# Tuning a nanobody against a Chlamydiota carbonic anhydrase

The target is a carbonic anhydrase from Chlamydiota, possibly a single domain of the full protein.

Target sequence: MTRIFFLLFLAIASLEAAQTPGEGLKRLQKGNKRFVDEALLHPDRTEERRLSLVEAQSPYAVIVTCSDSRVVPEVIFDEGLGDLFVIRVAGNVVGPTERESVEYAVDHLGPVIVVVMGHEKCGAVEAVIEGQIRDIPEIAAFIKPSVKEAKSMKSADLLRLSTELNALKMRALLLKSSIVDKKVRAKSIAVHAAFYNQQTGVVEFLGPVQK

Starting nanobody (VHH): QVQLQESGGGLVMTGGSLRLSCAVSGRDIDDLNTAWFRQAPGKEREFVSGMITAINRGYSADSVKDRFTISRDKTKNTVYLQMNSLKPEDTAVYYCAAASWFSIKILSEPDGMDYWGQGTQVTVSS

The target site is mostly helical, spanning P145 to K176, with loop residues at M153–S155 and L206–P208. It mixes hydrophobic side chains such as M153, L165, L168 and L175 with charged ones such as K148, E149, K169 and K176. Numbering is sequential along each chain and follows no antibody scheme.

All structures here are computed, and every verdict on binding is a prediction from a modelled interface, not a measurement.

## 1. A54→Q

Binder A54, in CDR2, rests on target L168 and makes a backbone-to-backbone hydrogen bond with G207. The mutant is predicted to underperform the starting design, which is retained. It has no reliable pose, but glutamine may be too long where the two backbones come so close.

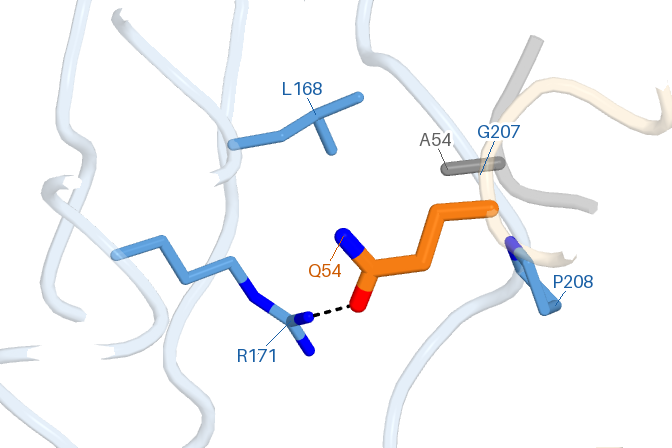
A54→Q near target L168, R171, G207 and P208, with the old side chain gray, the new one orange and target residues blue. In every panel, a dashed line is a polar contact in that particular model; the text goes by what most predictions agree on, which may be fewer bonds.

## 2. Y59→V, I104→Q, E109→V

Binder Y59, in CDR2, lies against target S152 and M153. In CDR3, I104 touches target A172 and L173, and E109 forms a salt bridge with target K148. Together the changes weaken predicted binding, and the starting design stays. The pose is uncertain. Removing an aromatic ring, a hydrophobic contact or a charge could each contribute.

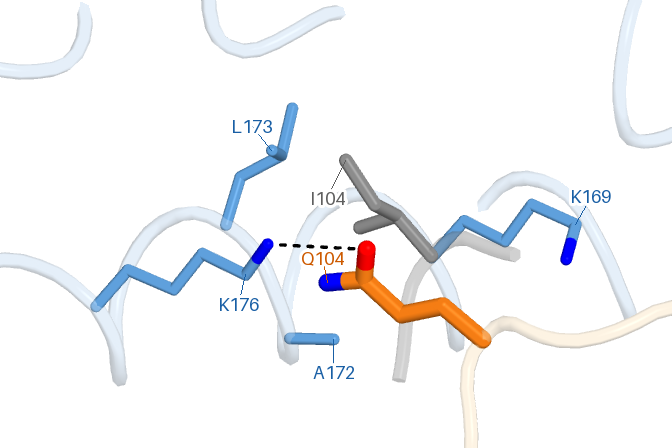
I104→Q beside target K169, A172, L173 and K176.

## 3. W101→P

Binder W101, in CDR3, leans on target R171. Predicted engagement intensifies greatly with proline, and this mutant becomes the best design so far.

P101 sits against target P208. Binder F102 trades target A172 for R171 and P208, and binder I55 gains target L206. Binder Y59 loses target S152, and the E109 salt bridge opens. Proline restricts the backbone and removes bulk, which plausibly lets the loop settle more favorably.

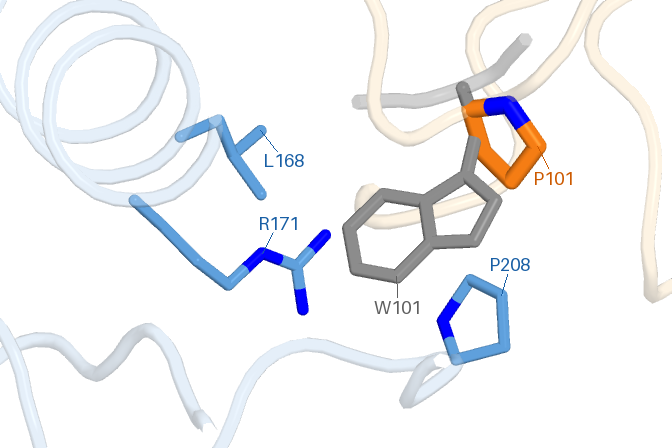
W101→P with target L168, R171 and P208.

## 4. I104→A

Binder I104 contacts target A172 and L173, while its backbone hydrogen-bonds to K169. In this model, alanine appears to leave binding about the same, and the change is not kept. The backbone bond survives, the side-chain packing goes, and binder E109 regains target K148. The large side chain seems dispensable.

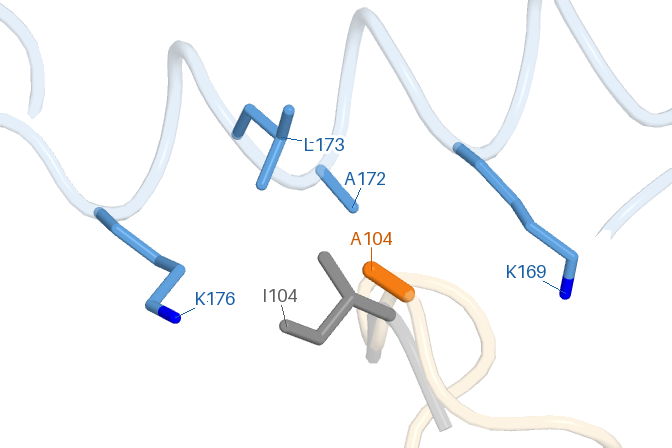
I104→A facing target K169, A172, L173 and K176.

## 5. S103→R

Binder S103, in CDR3, only grazes target K169 and A172. The mutant is predicted to underperform the best design so far and is dropped. Arginine merely brushes A172, so the contacts explain little. A long side chain may fit this part of the loop poorly.

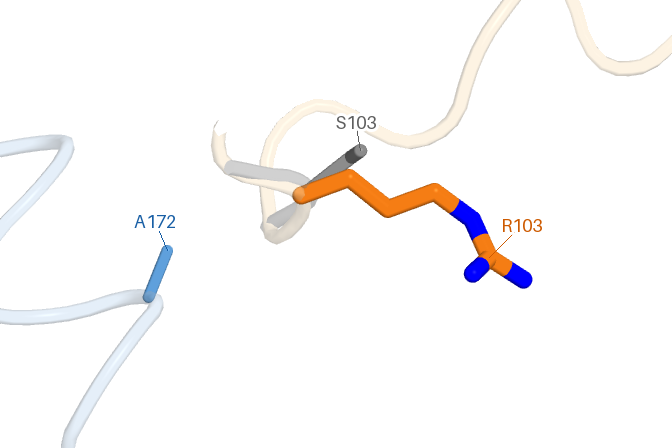
S103→R next to target A172.

## 6. I29→F, I104→A, P110→L

Binder I29 (CDR1) and P110 (CDR3) make no lasting contact with the target. I104 touches target A172 and L173 and bonds to K169 through its backbone. The set improves predicted binding, and all three changes carry forward alongside P101.

A104 lies against target K169 and L173, while F29 and L110 stay off the interface. Binder D30 gains target P208, Y59 hydrogen-bonds to target E149, and A54 forms its backbone bond with target G207. Three contacts from mutant 3 go, those of binder I55, P101 and F102 with target L206, P208 and R171, respectively. Since I104→A alone is neutral, the other changes may help by reshaping the loops, though neither is tested separately.

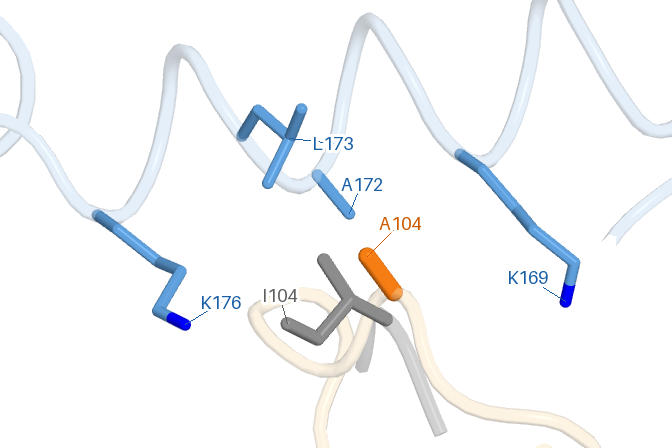
I104→A among target K169, A172, L173 and K176.

## 7. I52→F, R57→K, L107→T

In CDR2, binder I52 contacts target M153 and L165, and R57 also rests on M153. In CDR3, the L107 backbone hydrogen-bonds to target E149. Predicted engagement wanes sharply, and the set is discarded. No dependable pose emerges. Phenylalanine could crowd the M153–L165 patch, but the three effects cannot be separated.

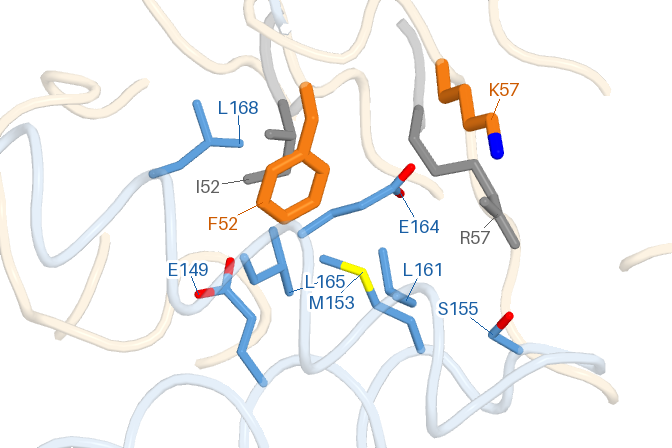
I52→F and R57→K near target M153, L161, L165 and L168.

## 8. P101→W

Binder P101 now only skims target R171, A172 and L175. In this model, restoring tryptophan appears to make binding far worse, so proline stays.

W101 presses on target L168, R171 and P208, while binder A104 loses target K169. The larger residue touches more of the target yet fares worse. Together with mutant 3, this suggests that loop shape matters more here than direct contact.

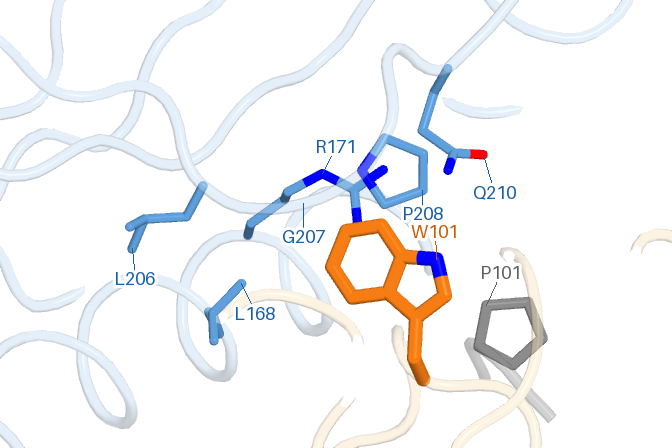
P101→W near target L168, R171 and P208, with the old binder laid onto the new pose.

## 9. Y59→R

Binder Y59 lies on target E149 and M153 and hydrogen-bonds to E149. The mutant is predicted to fall far short of the best design so far and is dropped.

R59 contacts target S152 and M153 and bonds to the S152 backbone, but forms no salt bridge with E149 despite their opposite charges. Binder L107 also loses its bond to E149, and A104 loses target K169. Tyrosine probably suits this spot because its ring covers methionine while its hydroxyl can reach the carboxylate.

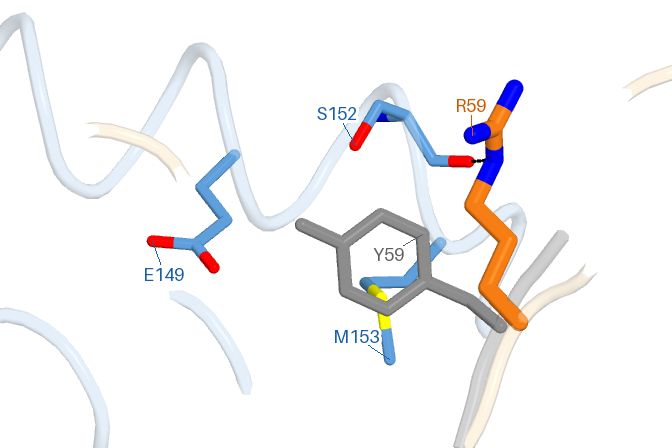
Y59→R with target E149, S152 and M153.

## 10. S103→D

Binder S103 has only a glancing contact with target A172. Aspartate makes predicted binding much worse and is not kept.

D103 likewise just brushes A172, but contacts shift elsewhere. Target P208 passes from binder D30 to P101, and binder F102 gains target R171 and Q210. Both charges fare worse than serine, suggesting that the loop prefers a small, neutral residue.

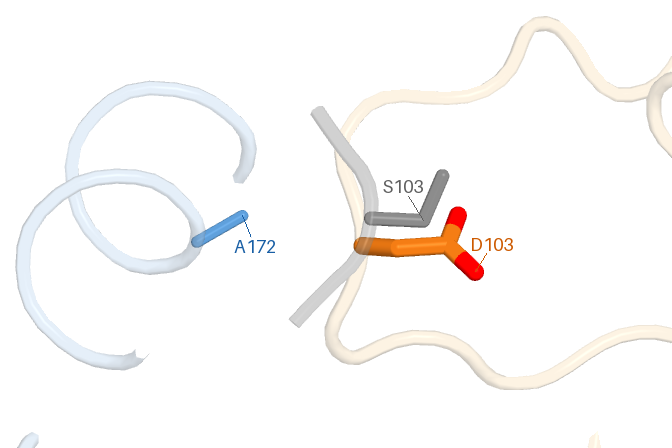
S103→D beside target A172.

## 11. I55→S, Y59→F, A104→V

Binder I55, in CDR2, sits loosely over target L161, E164, L165, L168 and L206. Y59 bonds to target E149 and covers E149 and M153, while A104 meets target K169 and L173. Modelled engagement drops steeply, and the set is discarded. The pose is unresolved. Phenylalanine lacks tyrosine's hydrogen-bonding hydroxyl and serine offers little to a leucine-rich surface, but no single cause is isolated.

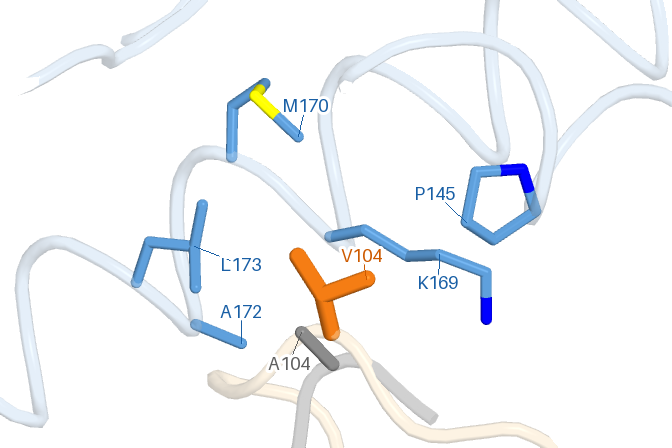
A104→V near target K169, A172 and L173, with the mutant laid onto the earlier design's pose.

## 12. I55→Y, Y59→D, F102→W

Binder I55 skims the target's leucine-rich patch, Y59 holds target E149 and M153, and F102 rests on target L175. In this model, the changes appear to leave binding far worse, and none is kept. The binder cannot be placed with confidence. Aspartate may repel E149, and the two larger aromatics may crowd the interface.

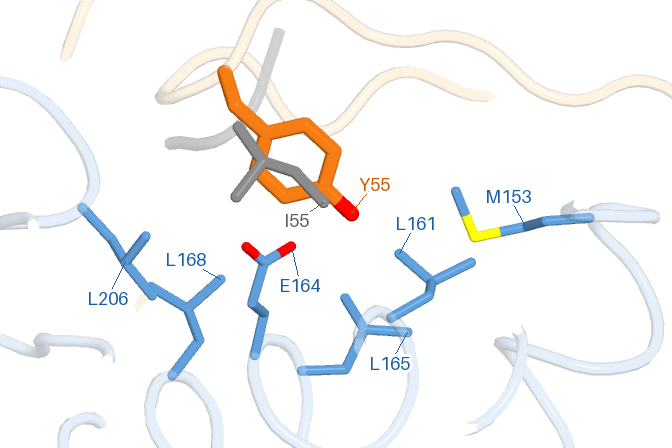
I55→Y near target L161, L165, L168 and L206, with the mutant laid onto the earlier design's pose.

## 13. S108→W

Binder S108, in CDR3, lightly brushes target E149. The mutant is predicted to underperform the best design so far by a wide margin, so serine stays. No reliable pose is available to explain this. Tryptophan may simply lack room beside the backbone bond from binder L107 to E149.

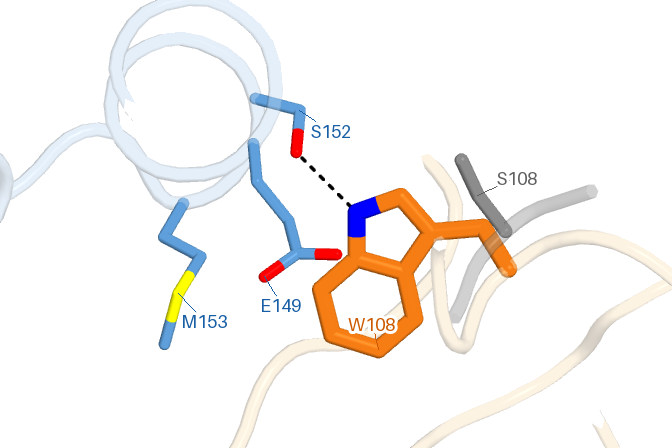
S108→W alongside target E149, S152 and M153.

## 14. R57→L, L107→V, S108→T

Binder R57 lies on target M153, the L107 backbone bonds to target E149, and S108 grazes that same glutamate. The set makes predicted binding much worse and is dropped.

L57 contacts target L161, V107 keeps the backbone bond, and T108 skims target S152. Binder I55 gains target L206, but Y59 loses its hydrogen bond to E149. A looser hold around E149 and M153 is a plausible cause, though the responsible change is unknown.

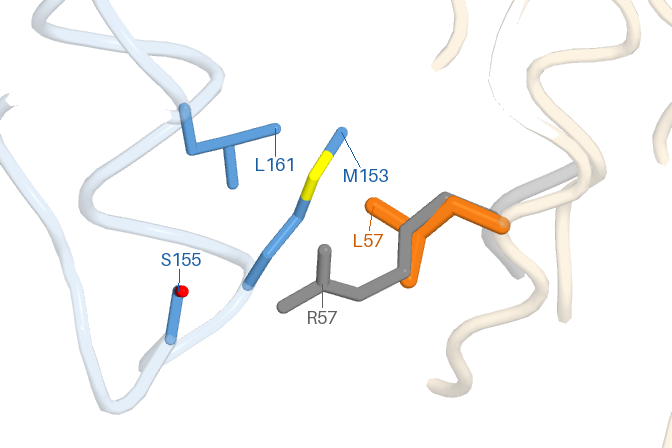
R57→L with target M153, S155 and L161.

## 15. F102→N

Binder F102, in CDR3, rests against target L175. Predicted engagement intensifies, and the asparagine mutant becomes the best design so far.

N102 keeps the L175 contact and adds both packing and a backbone hydrogen bond with target K176. The intermittent salt bridge from binder E109 to target K148 is lost. A smaller, polar residue probably lets the loop approach the lysine closely enough to bond.

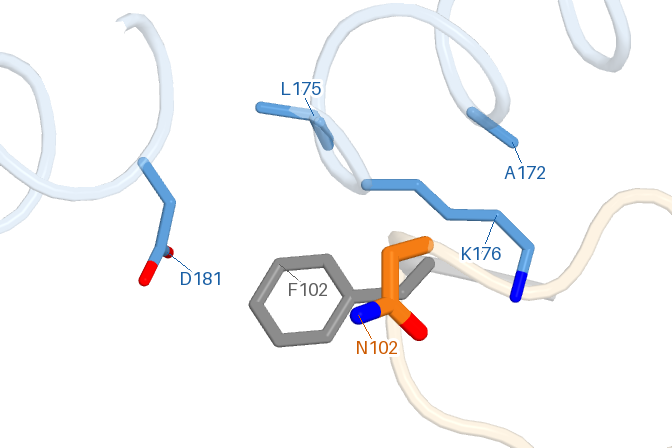
F102→N near target A172, L175, K176 and D181.

## 16. L107→N

Binder L107 engages target E149 through a backbone hydrogen bond. In this model, asparagine appears to leave binding no better or worse, and leucine is retained.

N107 keeps that bond and adds another to E149. Binder R57 gains contact with target M153 and the E109 salt bridge returns, but Y59 loses its packing against target E149 and S152. The gains and losses may cancel.

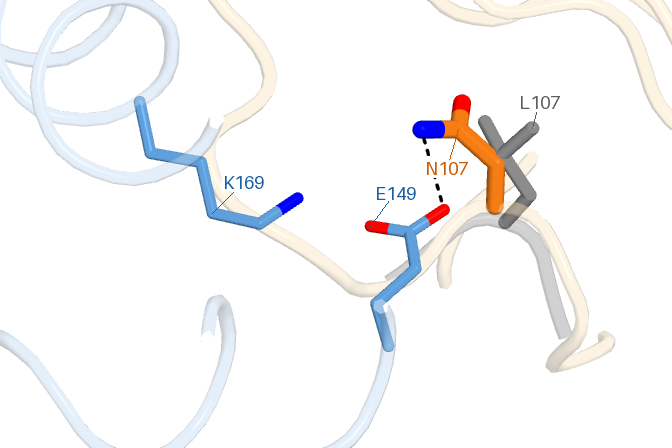
L107→N with target E149 and K169.

## 17. G58→R

Binder G58, in CDR2, has no stable contact with the target. The mutant is predicted to underperform the best design so far, and glycine stays.

Arginine finds no steady partner either. Binder I55 gains target L206 and E109 pairs with target K148, but Y59 loses packing on target E149 and N102 loses its bond to target K176. The effect seems indirect, perhaps because glycine permits a backbone shape that arginine disfavors.

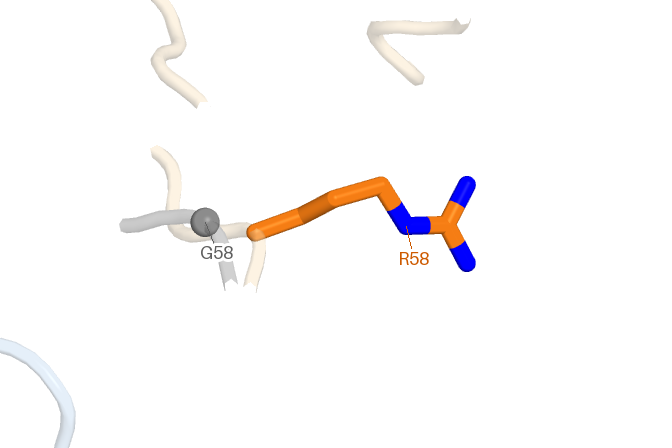
G58→R, with no target residue close enough to be drawn.

## 18. I55→T

Binder I55 lightly touches target L161, E164, L165, L168 and L206. Threonine weakens predicted binding and is not kept.

T55 still skims all of these except L206. Binder R57 gains target M153 and L161, but A54 loses its backbone bond to target G207 and A104 loses target K169. Even loose hydrophobic contact may help hold CDR2 against the target's L206–P208 loop.

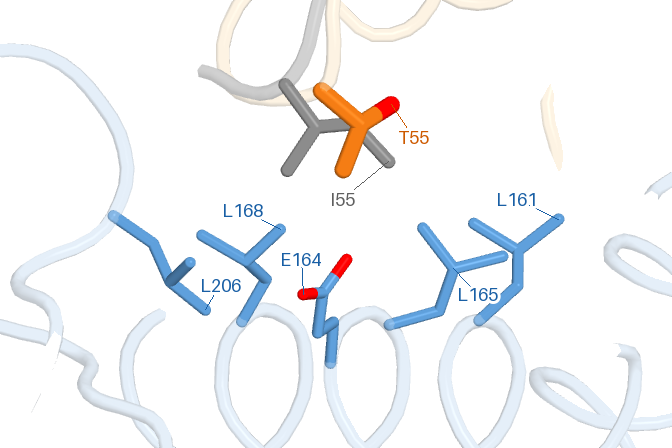
I55→T over target L161, E164, L165, L168 and L206.

## The final design and what the target wants

The best design overall is mutant 15, carrying I29→F, W101→P, F102→N, I104→A and P110→L. It is predicted to bind far better than the starting design, and its interface is modelled with confidence.

Final sequence: QVQLQESGGGLVMTGGSLRLSCAVSGRDFDDLNTAWFRQAPGKEREFVSGMITAINRGYSADSVKDRFTISRDKTKNTVYLQMNSLKPEDTAVYYCAAASPNSAKILSELDGMDYWGQGTQVTVSS

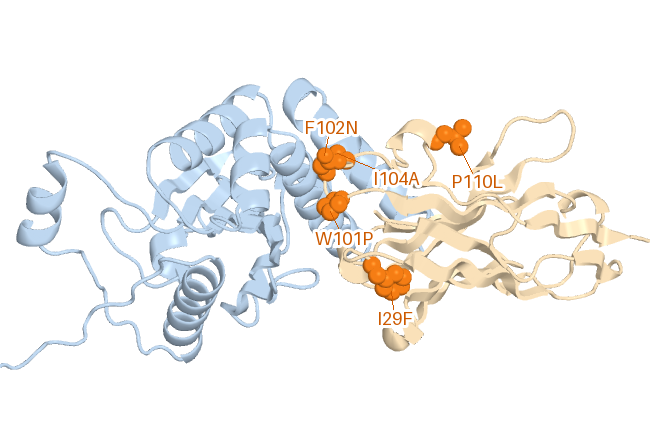
The whole final complex, with the target pale blue, the binder pale orange and side chains that differ from the start as orange spheres.

In CDR2, the predictions favor aliphatic side chains over the target's hydrophobic patch: I52 against M153 and L165, I55 near the leucines, and a small A54 that touches L168 while bonding to the G207 backbone. Binder Y59 supplies both a ring for target M153 and a hydrogen bond to E149, and R57 bonds to the backbone of target K154. From CDR1, D30 rests on target P208.

In CDR3, the predictions favor compact residues and backbone hydrogen bonds. Proline is strongly preferred to tryptophan at binder position 101, asparagine at 102 reaches target L175 and K176, and alanine suffices at 104. Binder I106 covers target P145, K148 and E149, while the backbones of K105 and L107 bond to target K169 and E149, respectively. Position 107 accepts leucine or asparagine. Any benefit from binder F29 and L110 is probably indirect.

The predictions argue against larger replacements at binder positions 54, 58 and 108, charge at 59 or 103, and a smaller polar residue at 55. Positions that scarcely touch the target are not necessarily free to vary, and added contacts do not by themselves mean better predicted binding.